The surface that the binder covers is a mostly greasy patch on a helix-turn-helix domain, the kind of fold bacteria commonly use to bind DNA. The target is the PucR C-terminal helix-turn-helix domain-containing protein from Pseudomonadota.

Target sequence: MAQHLRPANGYCSFNELGVLRLLQGIVDRSLIDDFVSRTLGPLIAPGRKQANALVHTLDALLIENGNGLKAAQRLGLHRNTINQRIQRIEQLSGQPIDDPLFRMNASVAMLIWRMSEAHGKE

One part of the patch runs from Asn15 to Phe35 and is lined by Val19, Leu22, Leu23, Ile26, Val27, Leu31 and Ile32. The other runs from Pro100 to Val108 and includes Leu101 and Met104. Nearly all of these side chains are hydrophobic, so shape and greasiness should matter more here than charge. The binder is a 93-residue helical minibinder.

Starting design: SEKEFEKIIKSDLKDAAMLFVPFGAEKIIDKFIEFLAKKYDKKKLEKVLKIAEDNIDEIVDSFKDVLSKKELKKLRKDLKEFAKKLKEEIENN

The two are predicted to dock like this:
């Protein structure tokens, strides 16, 4: 019974393992790469250590359904730090983090990015 | 059983619908039908079509906390287009 994280909160109620299976079967690699680049690329600036921090902060926020306090607890951060990172994410992405469409797109991109990070060392 | 098959198909439909948003429904619908046609024979595809037609409202409702009313209306239209194209695929085989 290897149960991966199944958050009780609304947005994360989708079956992430099912989405992974469908991505492997039905979405062209070039479409996947382009989508991830456009969605997360603004947060991953070349040569910046803070880039990983923003992506991990976004991931925590999505897991916690936008609850900044719970995201801060997950990351071991003070509330002020998470708020500053939220503002930076919105500045770089050009989209409000509470926009439902952005959050859906970001969740899919984050799933792909986590999958790539798990297997990225080949 | 049939109830387990229905649960699996509803889950796959919800997962595919989630992909309509970032990748565009047109592209995903065609690829998803190809995926289903590789996985299931004609008799099972007819069951998939029935499940999809019968559960569009439930699937759309599962996104109510994520999508606006306008986006939910588009999702419903896209799921109906999926069902139409799946029916055509079944009839052409």
């Amino acid at each position: 019974m290897a149960q991966h994280l199944r958050p009780a909160n609304g947005y994360c109620s989708f079956n992430e393992l099912g989405v992974l299976r469908l991505l492997q079967g039905i979405v062209d690699r070039s479409l996947i790469d382009d989508f991830v680049s456009r969605t997360l690329g603004p947060l991953i600036a070349p040569g910046r250590k803070q880039a990983n921090a923003l992506v991990h902060t976004l991931d925590a926020l999505l897991i916690e359904n936008g609850n900044g306090l719970k995201a801060a607890q997950r990351l071991g951060l003070h509330r002020n730090t998470i708020n500053q990172r939220i503002q930076r994410i919105e500045q770089l992405s050009g989209q409000p983090i509470d926009d439902p469409l952005f959050r859906m797109n970001a969740s899919v991109a984050m799933l792909i990015w986590r999958m790539s990070e798990a297997h990225g060392k080949e | 059983s049939e109830k387990e098959f229905e649960k699996i198909i509803k889950s796959d439909l919800k997962d595919a619908a989630m992909l309509f948003v970032p990748f565009g429904a047109e592209k995903i619908i065609d690829k998803f039908i190809e995926f289903l046609a590789k996985k299931y024979d004609k008799k099972k595809l007819e069951k998939v079509l029935k499940i999809a037609e019968d559960n569009i409202d439930e699937i759309v409702d599962s996104f109510k906390d994520v999508l606006s009313k306008k986006e939910l209306k588009k999702l419903r239209k896209d799921l109906k287009e999926f069902a139409k194209k799946l029916k055509e695929e079944i009839e052409n085989n």

The structures are computed, and so is each effect, which comes from comparing a structure prediction model's interface scores between designs; nothing here is measured. For the starting design, the model does not settle on a believable way of docking. Each candidate below carries one mutation on top of the current lead.

Candidate 1: Leu67Ile

Predicted affinity is higher with Leu67Ile, and this candidate becomes the current lead. Residue 67 sits in a binder loop. With Leu there, the docking is too uncertain for its contacts to be read. With Ile, the model finds a pose in which the side chain rests against the target's Met104. Leu and Ile are equally greasy and differ only in where they branch, so a better fit of shape is a reasonable inference, though without a clear earlier pose it can't be checked.

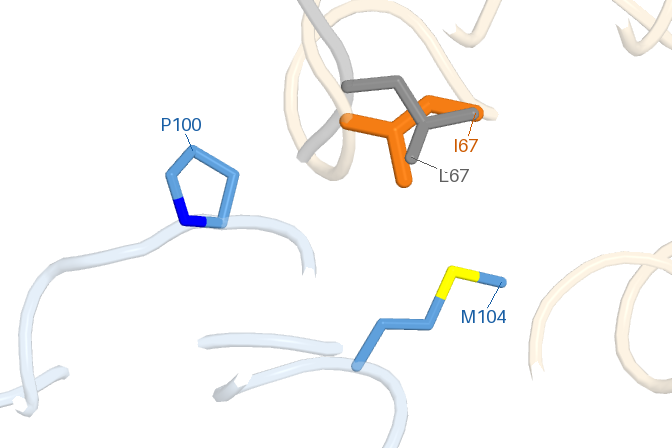
Leu67Ile in close-up, with the old side chain in gray, the new one in orange, and the target's Pro100 and Met104 in blue. Dashes in these pictures mark polar contacts in a single prediction; the text goes by what most predictions agree on, which may be fewer bonds.

Candidate 2: Lys31Gly

Predicted affinity is about the same after Lys31Gly, so the current lead stays. In the lead, Lys31 on the binder's second helix lies along the target's Ile26 and forms a salt bridge with the target's Asp28. Gly has no side chain, so the salt bridge goes and only a trace of the Ile26 contact remains. Two neighboring contacts also disappear: the binder's Met18 with Val19, and the binder's Phe35 with Ile26. The contacts alone would suggest a loss, and they don't explain why none is predicted. The salt bridge may simply be worth little here.

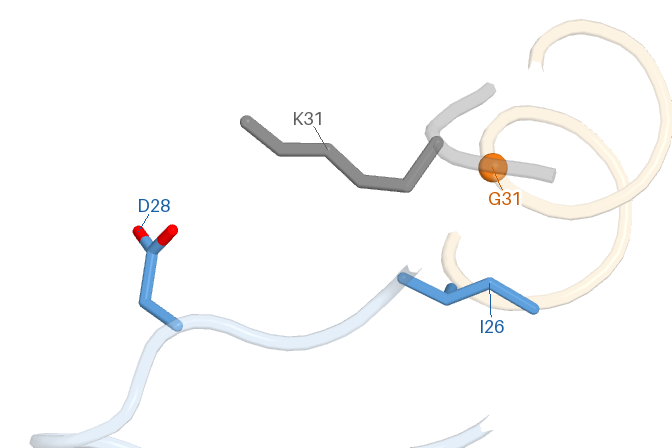
Lys31Gly in close-up, with the target's Ile26 and Asp28.

Candidate 3: Ala16Leu

Ala16Leu is a heavy setback: predicted affinity is far lower, and the mutation is dropped. Ala16 is on the binder's first helix, where it just grazes the target's Leu22. Once Leu replaces it, the model no longer finds a docking it trusts. Leu is as greasy as this surface could ask for, so the likelier problem is size: a small residue close to the target may leave no room for a larger one.

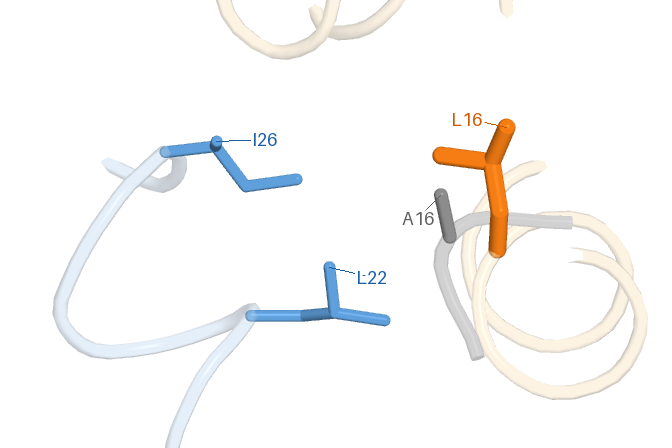
Ala16Leu in close-up, with the target's Leu22 and Ile26.

Candidate 4: Tyr40Phe

Here predicted affinity is far lower, and the current lead is kept. Tyr40 is in a binder loop and has no lasting contact with the target. The mutation removes a single hydroxyl group, yet the predicted docking falls apart. Since Tyr40 isn't part of the interface, any effect is presumably indirect, perhaps through the binder's own fold. The contacts can't confirm that.

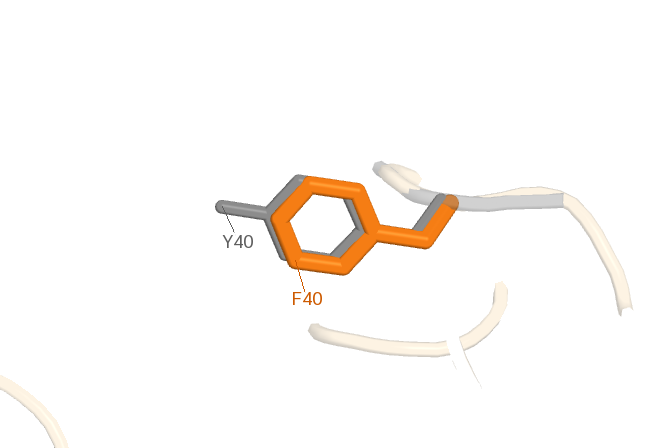
Tyr40Phe in close-up, the variant laid onto the earlier design's pose, with no target residue close enough to be drawn.

Candidate 5: Ile28Val

With Ile28Val, predicted affinity is far lower, and the mutation is not carried forward. Ile28, on the second helix, makes only light contact with the target's Ile26 and Val27. Val is just as hydrophobic in character but one carbon shorter, and with it the model loses its confident docking. A plausible reading is that a side chain already making thin contact can't afford to shrink.

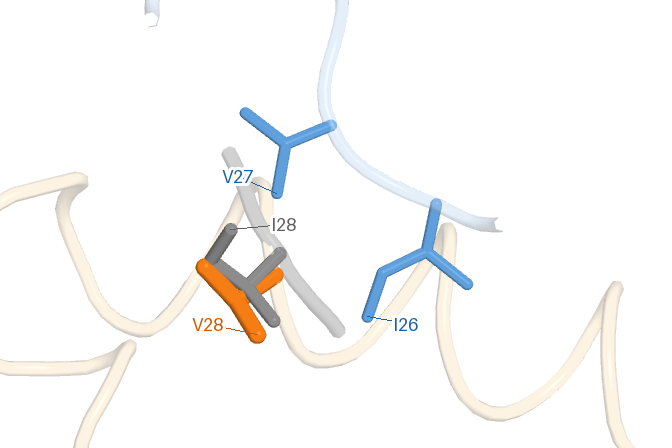
Ile28Val in close-up, with the target's Ile26 and Val27.

Candidate 6: Lys27Val

Lys27Val leaves predicted affinity essentially unchanged, so the current lead stands. Lys27 begins on the second helix with its side chain against the target's Leu31; Val is too short to keep that contact. Around it the interface reshuffles. The binder's Val21 gains Leu101, its Phe23 gains Ile32, and its Ile28 sits more firmly on Ile26, while Met18 loses Val108 and Phe32 loses Ile26. These gains and losses probably offset one another.

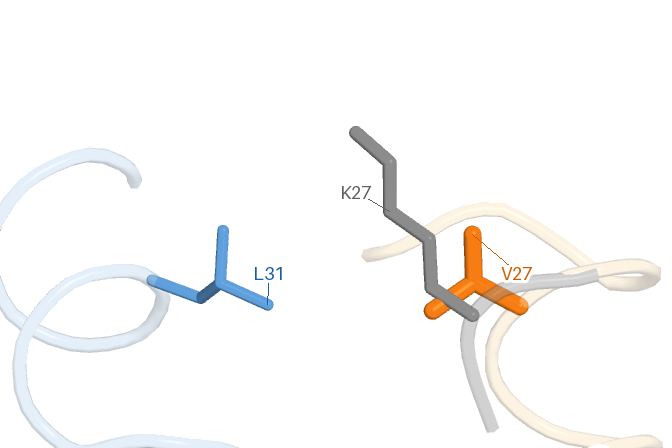
Lys27Val in close-up, with the target's Leu31.

Candidate 7: Ile28Leu

Predicted affinity is far higher with Ile28Leu, which becomes the current lead alongside Leu67Ile. The position is the one where Val was tried. Ile28 only brushes the target's Ile26 and Val27, whereas Leu28 presses firmly against both. Leu and Ile have the same number of carbons, so the gain isn't a matter of added bulk. More likely, Leu's different branching lets it reach these two residues better.

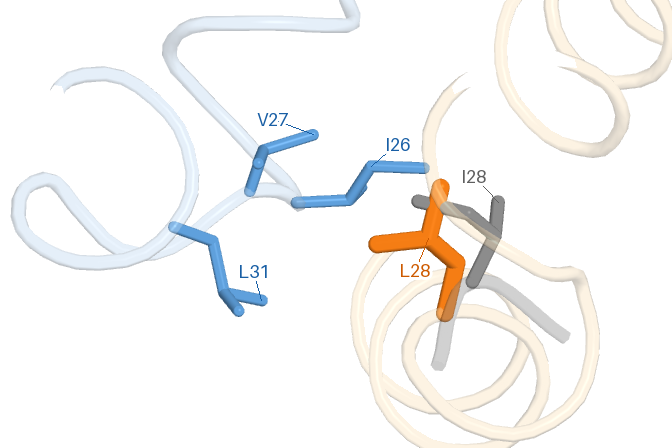
Ile28Leu in close-up, with the target's Ile26, Val27 and Leu31.

Candidate 8: Leu19Phe

Predicted affinity drops steeply with Leu19Phe, to far lower than the lead's, and the mutation is discarded. Leu19 is a central residue of the first helix, in contact with the target's Val19, Leu22 and Leu23. Phe is also hydrophobic, but it is larger and carries a flat, rigid ring. With it in place, no reliable docking is predicted. The space between these target side chains is probably already filled by Leu.

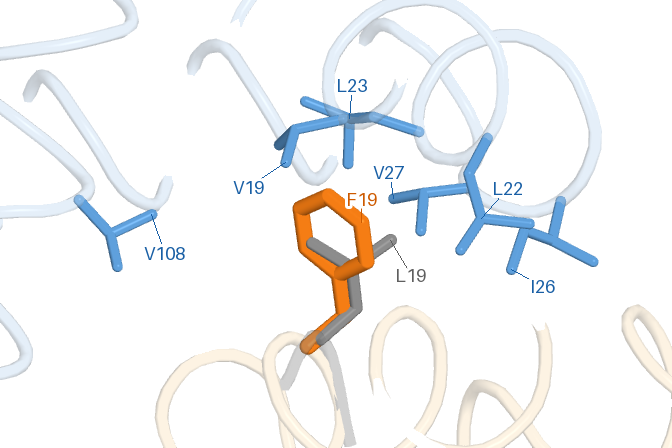
Leu19Phe in close-up, with the target's Val19, Leu22, Leu23, Ile26, Val27 and Val108.

Candidate 9: Pro22Ile

Pro22Ile gives higher predicted affinity and joins the current lead, which now carries Leu67Ile, Ile28Leu and Pro22Ile. Pro22, on the first helix, touches the target's Phe35. Ile22 keeps that contact and adds Val108. Elsewhere, the binder's Val66 gains Pro100, while its Asp15 gives up a hydrogen bond and a packing contact with Asn15, along with its contact with Gly18. The extra greasy contact from the longer Ile side chain seems to outweigh the lost polar one.

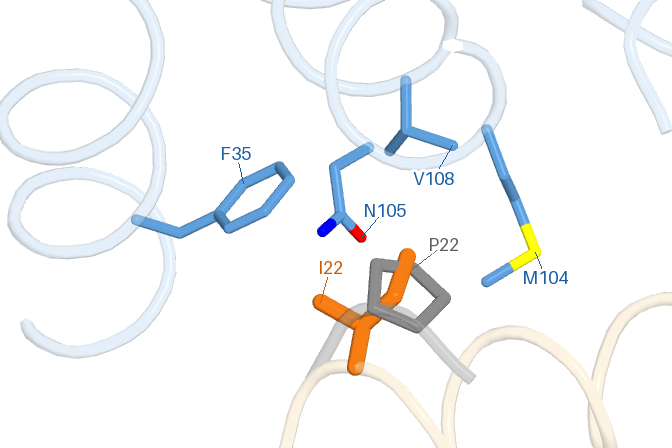
Pro22Ile in close-up, with the target's Phe35, Met104, Asn105 and Val108.

Candidate 10: Leu19Val

Predicted affinity is lower for Leu19Val, though the fall is smaller than with Phe at this position. The current lead is kept. Its Leu19 contacts the target's Leu22, Leu23 and Ile26; the shorter Val keeps Leu22, picks up Val19, and loses the other two. Three neighboring contacts go as well: the binder's Met18 with Val19, Val21 with Met104, and Phe32 with Ile26. Taken with the Phe result, this suggests that Leu is close to the right size here.

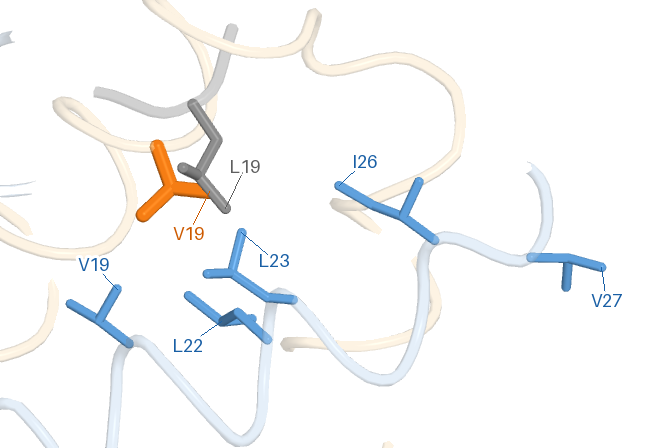
Leu19Val in close-up, with the target's Val19, Leu22, Leu23, Ile26 and Val27.

Candidate 11: Phe23Gln

Phe23Gln makes predicted affinity far lower, and the lead does not change. Phe23 lies near the end of the first helix and touches four target residues: Leu23, Val27, Leu31 and Phe35. All four are hydrophobic. Gln is polar and has no ring, so it is poorly suited to such surroundings, and the model can no longer place the binder with confidence. Burying a polar group among greasy ones without a partner is usually costly, which is the likely reason.

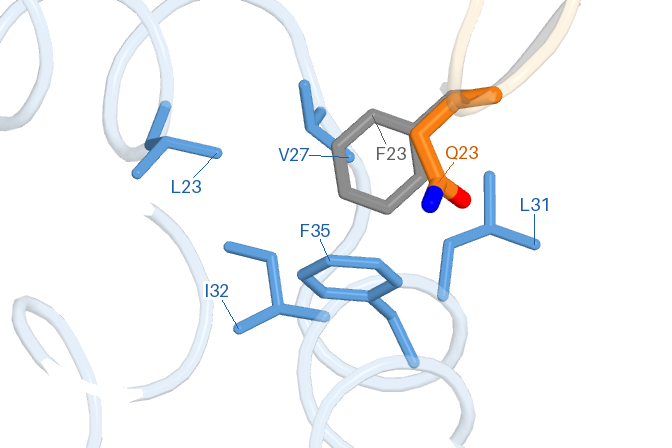
Phe23Gln in close-up, the variant laid onto the earlier design's pose, with the target's Leu23, Val27, Leu31, Ile32 and Phe35.

Candidate 12: Val21Thr

Swapping in Thr at position 21 leaves predicted affinity level with the current lead, which stays as it is. Val21 is on the first helix and touches the target's Met104; Thr21 does the same. The two side chains are nearly identical in size and shape, with a hydroxyl in Thr where Val has a methyl. That similarity probably explains why this spot, with its single contact, tolerates the added polarity.

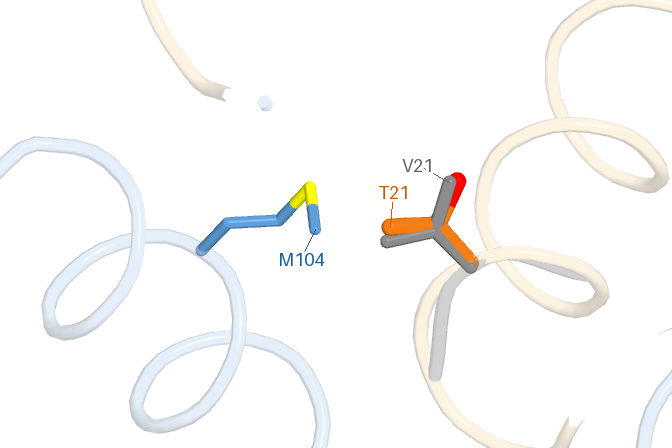
Val21Thr in close-up, with the target's Met104.

Candidate 13: Lys14Phe

For Lys14Phe, no real change in predicted affinity appears, and the mutation is not adopted. Lys14 is on the first helix but has no stable contact with the target, and Phe14 finds none either. The change from a charged chain to a large aromatic one is drastic, but a greasy residue can only help an interface it reaches.

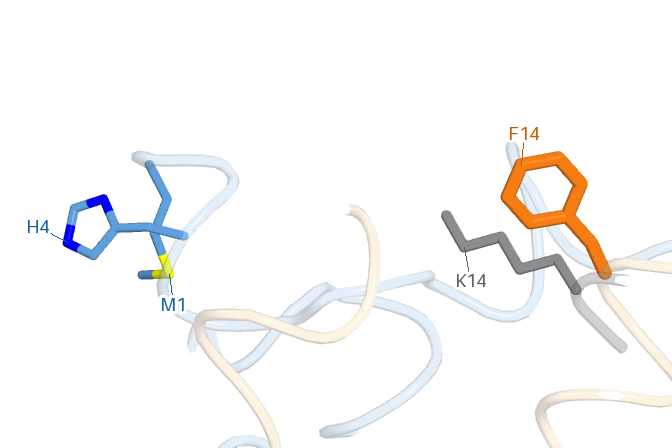
Lys14Phe in close-up, with the target's Met1 and His4.

Candidate 14: Tyr40Phe

The same mutation as in candidate 4, now made on a stronger lead, again gives lower predicted affinity, but less severely. The docking survives this time. Neither Tyr40 nor Phe40 has a lasting contact with the target, so the interface doesn't explain the loss. The hydroxyl is the only difference between the two side chains, and it may matter within the binder itself.

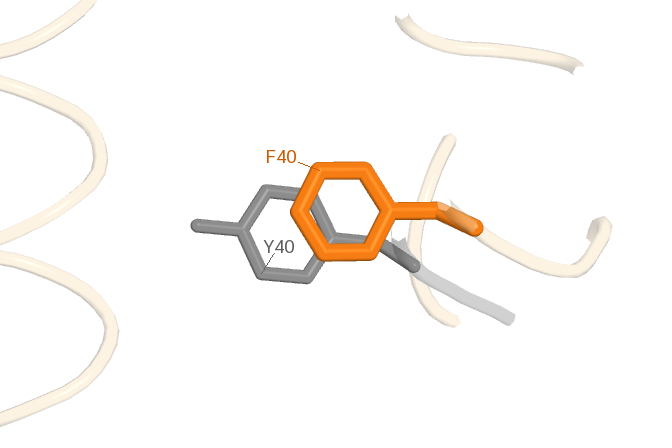
Tyr40Phe in close-up on the later lead, with no target residue close enough to be drawn.

Candidate 15: Asp15Ser

Asp15Ser is predicted to bind less well: predicted affinity is lower, and the current lead holds. Asp15, on the first helix, touches the target's Val19, and Ser15 still does. The one recorded loss is next door in spirit rather than at the site itself, where the binder's Met18 gives up Val108. Ser is smaller and lacks Asp's negative charge. Either difference could contribute, but the contacts don't say which.

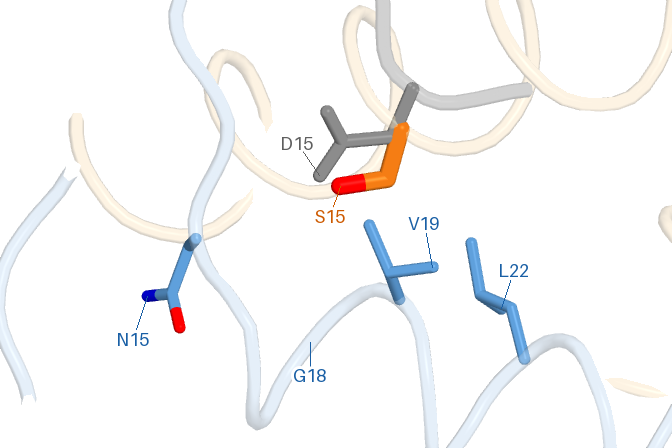
Asp15Ser in close-up, with the target's Asn15, Gly18, Val19 and Leu22.

Candidate 16: Leu28Tyr

Predicted affinity is far lower with Leu28Tyr, so Leu28 stays. Both side chains touch the same two target residues, Ile26 and Val27, so a list of contacts would miss the difference entirely. Tyr is bulkier and has a polar hydroxyl, and probably suits this greasy spot less well than the compact Leu.

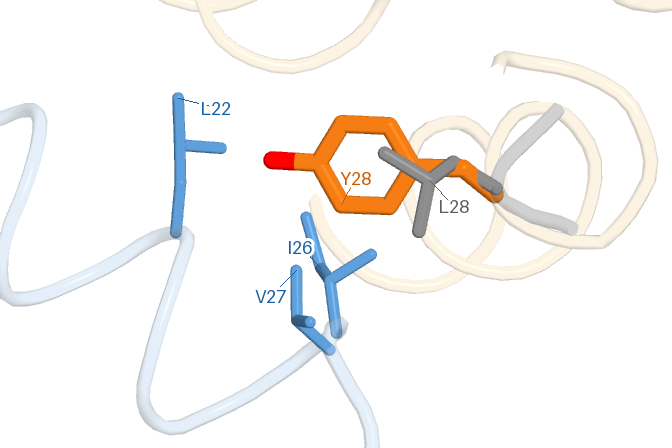
Leu28Tyr in close-up, with the target's Leu22, Ile26 and Val27.

The final design

The best design overall is the lead from candidate 9, which combines Leu67Ile, Ile28Leu and Pro22Ile. Its predicted affinity is far higher than the starting design's, and its docking is now predicted with confidence.

Final sequence: SEKEFEKIIKSDLKDAAMLFVIFGAEKLIDKFIEFLAKKYDKKKLEKVLKIAEDNIDEIVDSFKDVISKKELKKLRKDLKEFAKKLKEEIENN

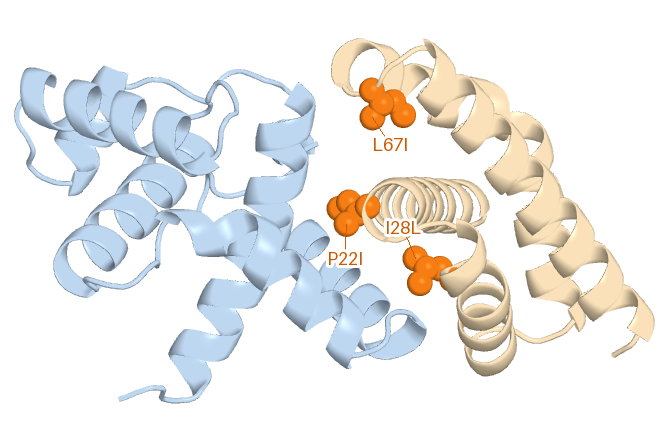
The whole final complex, with the target in pale blue, the binder in pale orange, and the side chains that differ from the start as orange spheres.

What this target wants from a binder

The predictions favor a greasy face built mainly from the binder's first two helices. Leu19 is its center, touching the target's Leu22, Leu23 and Ile26; both a larger Phe and a smaller Val do worse there. Phe23 covers Leu23, Val27, Leu31 and Phe35, and the one polar replacement tried, Gln, is badly tolerated. Position 28 is the most finely tuned: Leu is favored over Ile, Val and Tyr against Ile26 and Val27. Ile22 reaches Phe35 and Val108, and does better than Pro.

The third helix adds Phe63 and Val66, which cover Met104 along with Pro100 and Leu101, but neither was varied, so their importance is only inferred from their contacts. Ile67 is favored over Leu, for reasons that remain unclear.

Other positions are more forgiving. Val21 can become Thr. Lys27 and Lys31 could each be replaced without a predicted cost, although both were tested before Ile28Leu and Pro22Ile came in. Phe at position 14 brings nothing, because it touches nothing.

The predictions advise against extra bulk at Ala16, and against changing Asp15 to Ser or Tyr40 to Phe, even though contacts with the target don't account for the last two. The broader lesson is that on a greasy surface like this one, hydrophobicity alone isn't enough: size and branching separate the good side chains from the poor ones.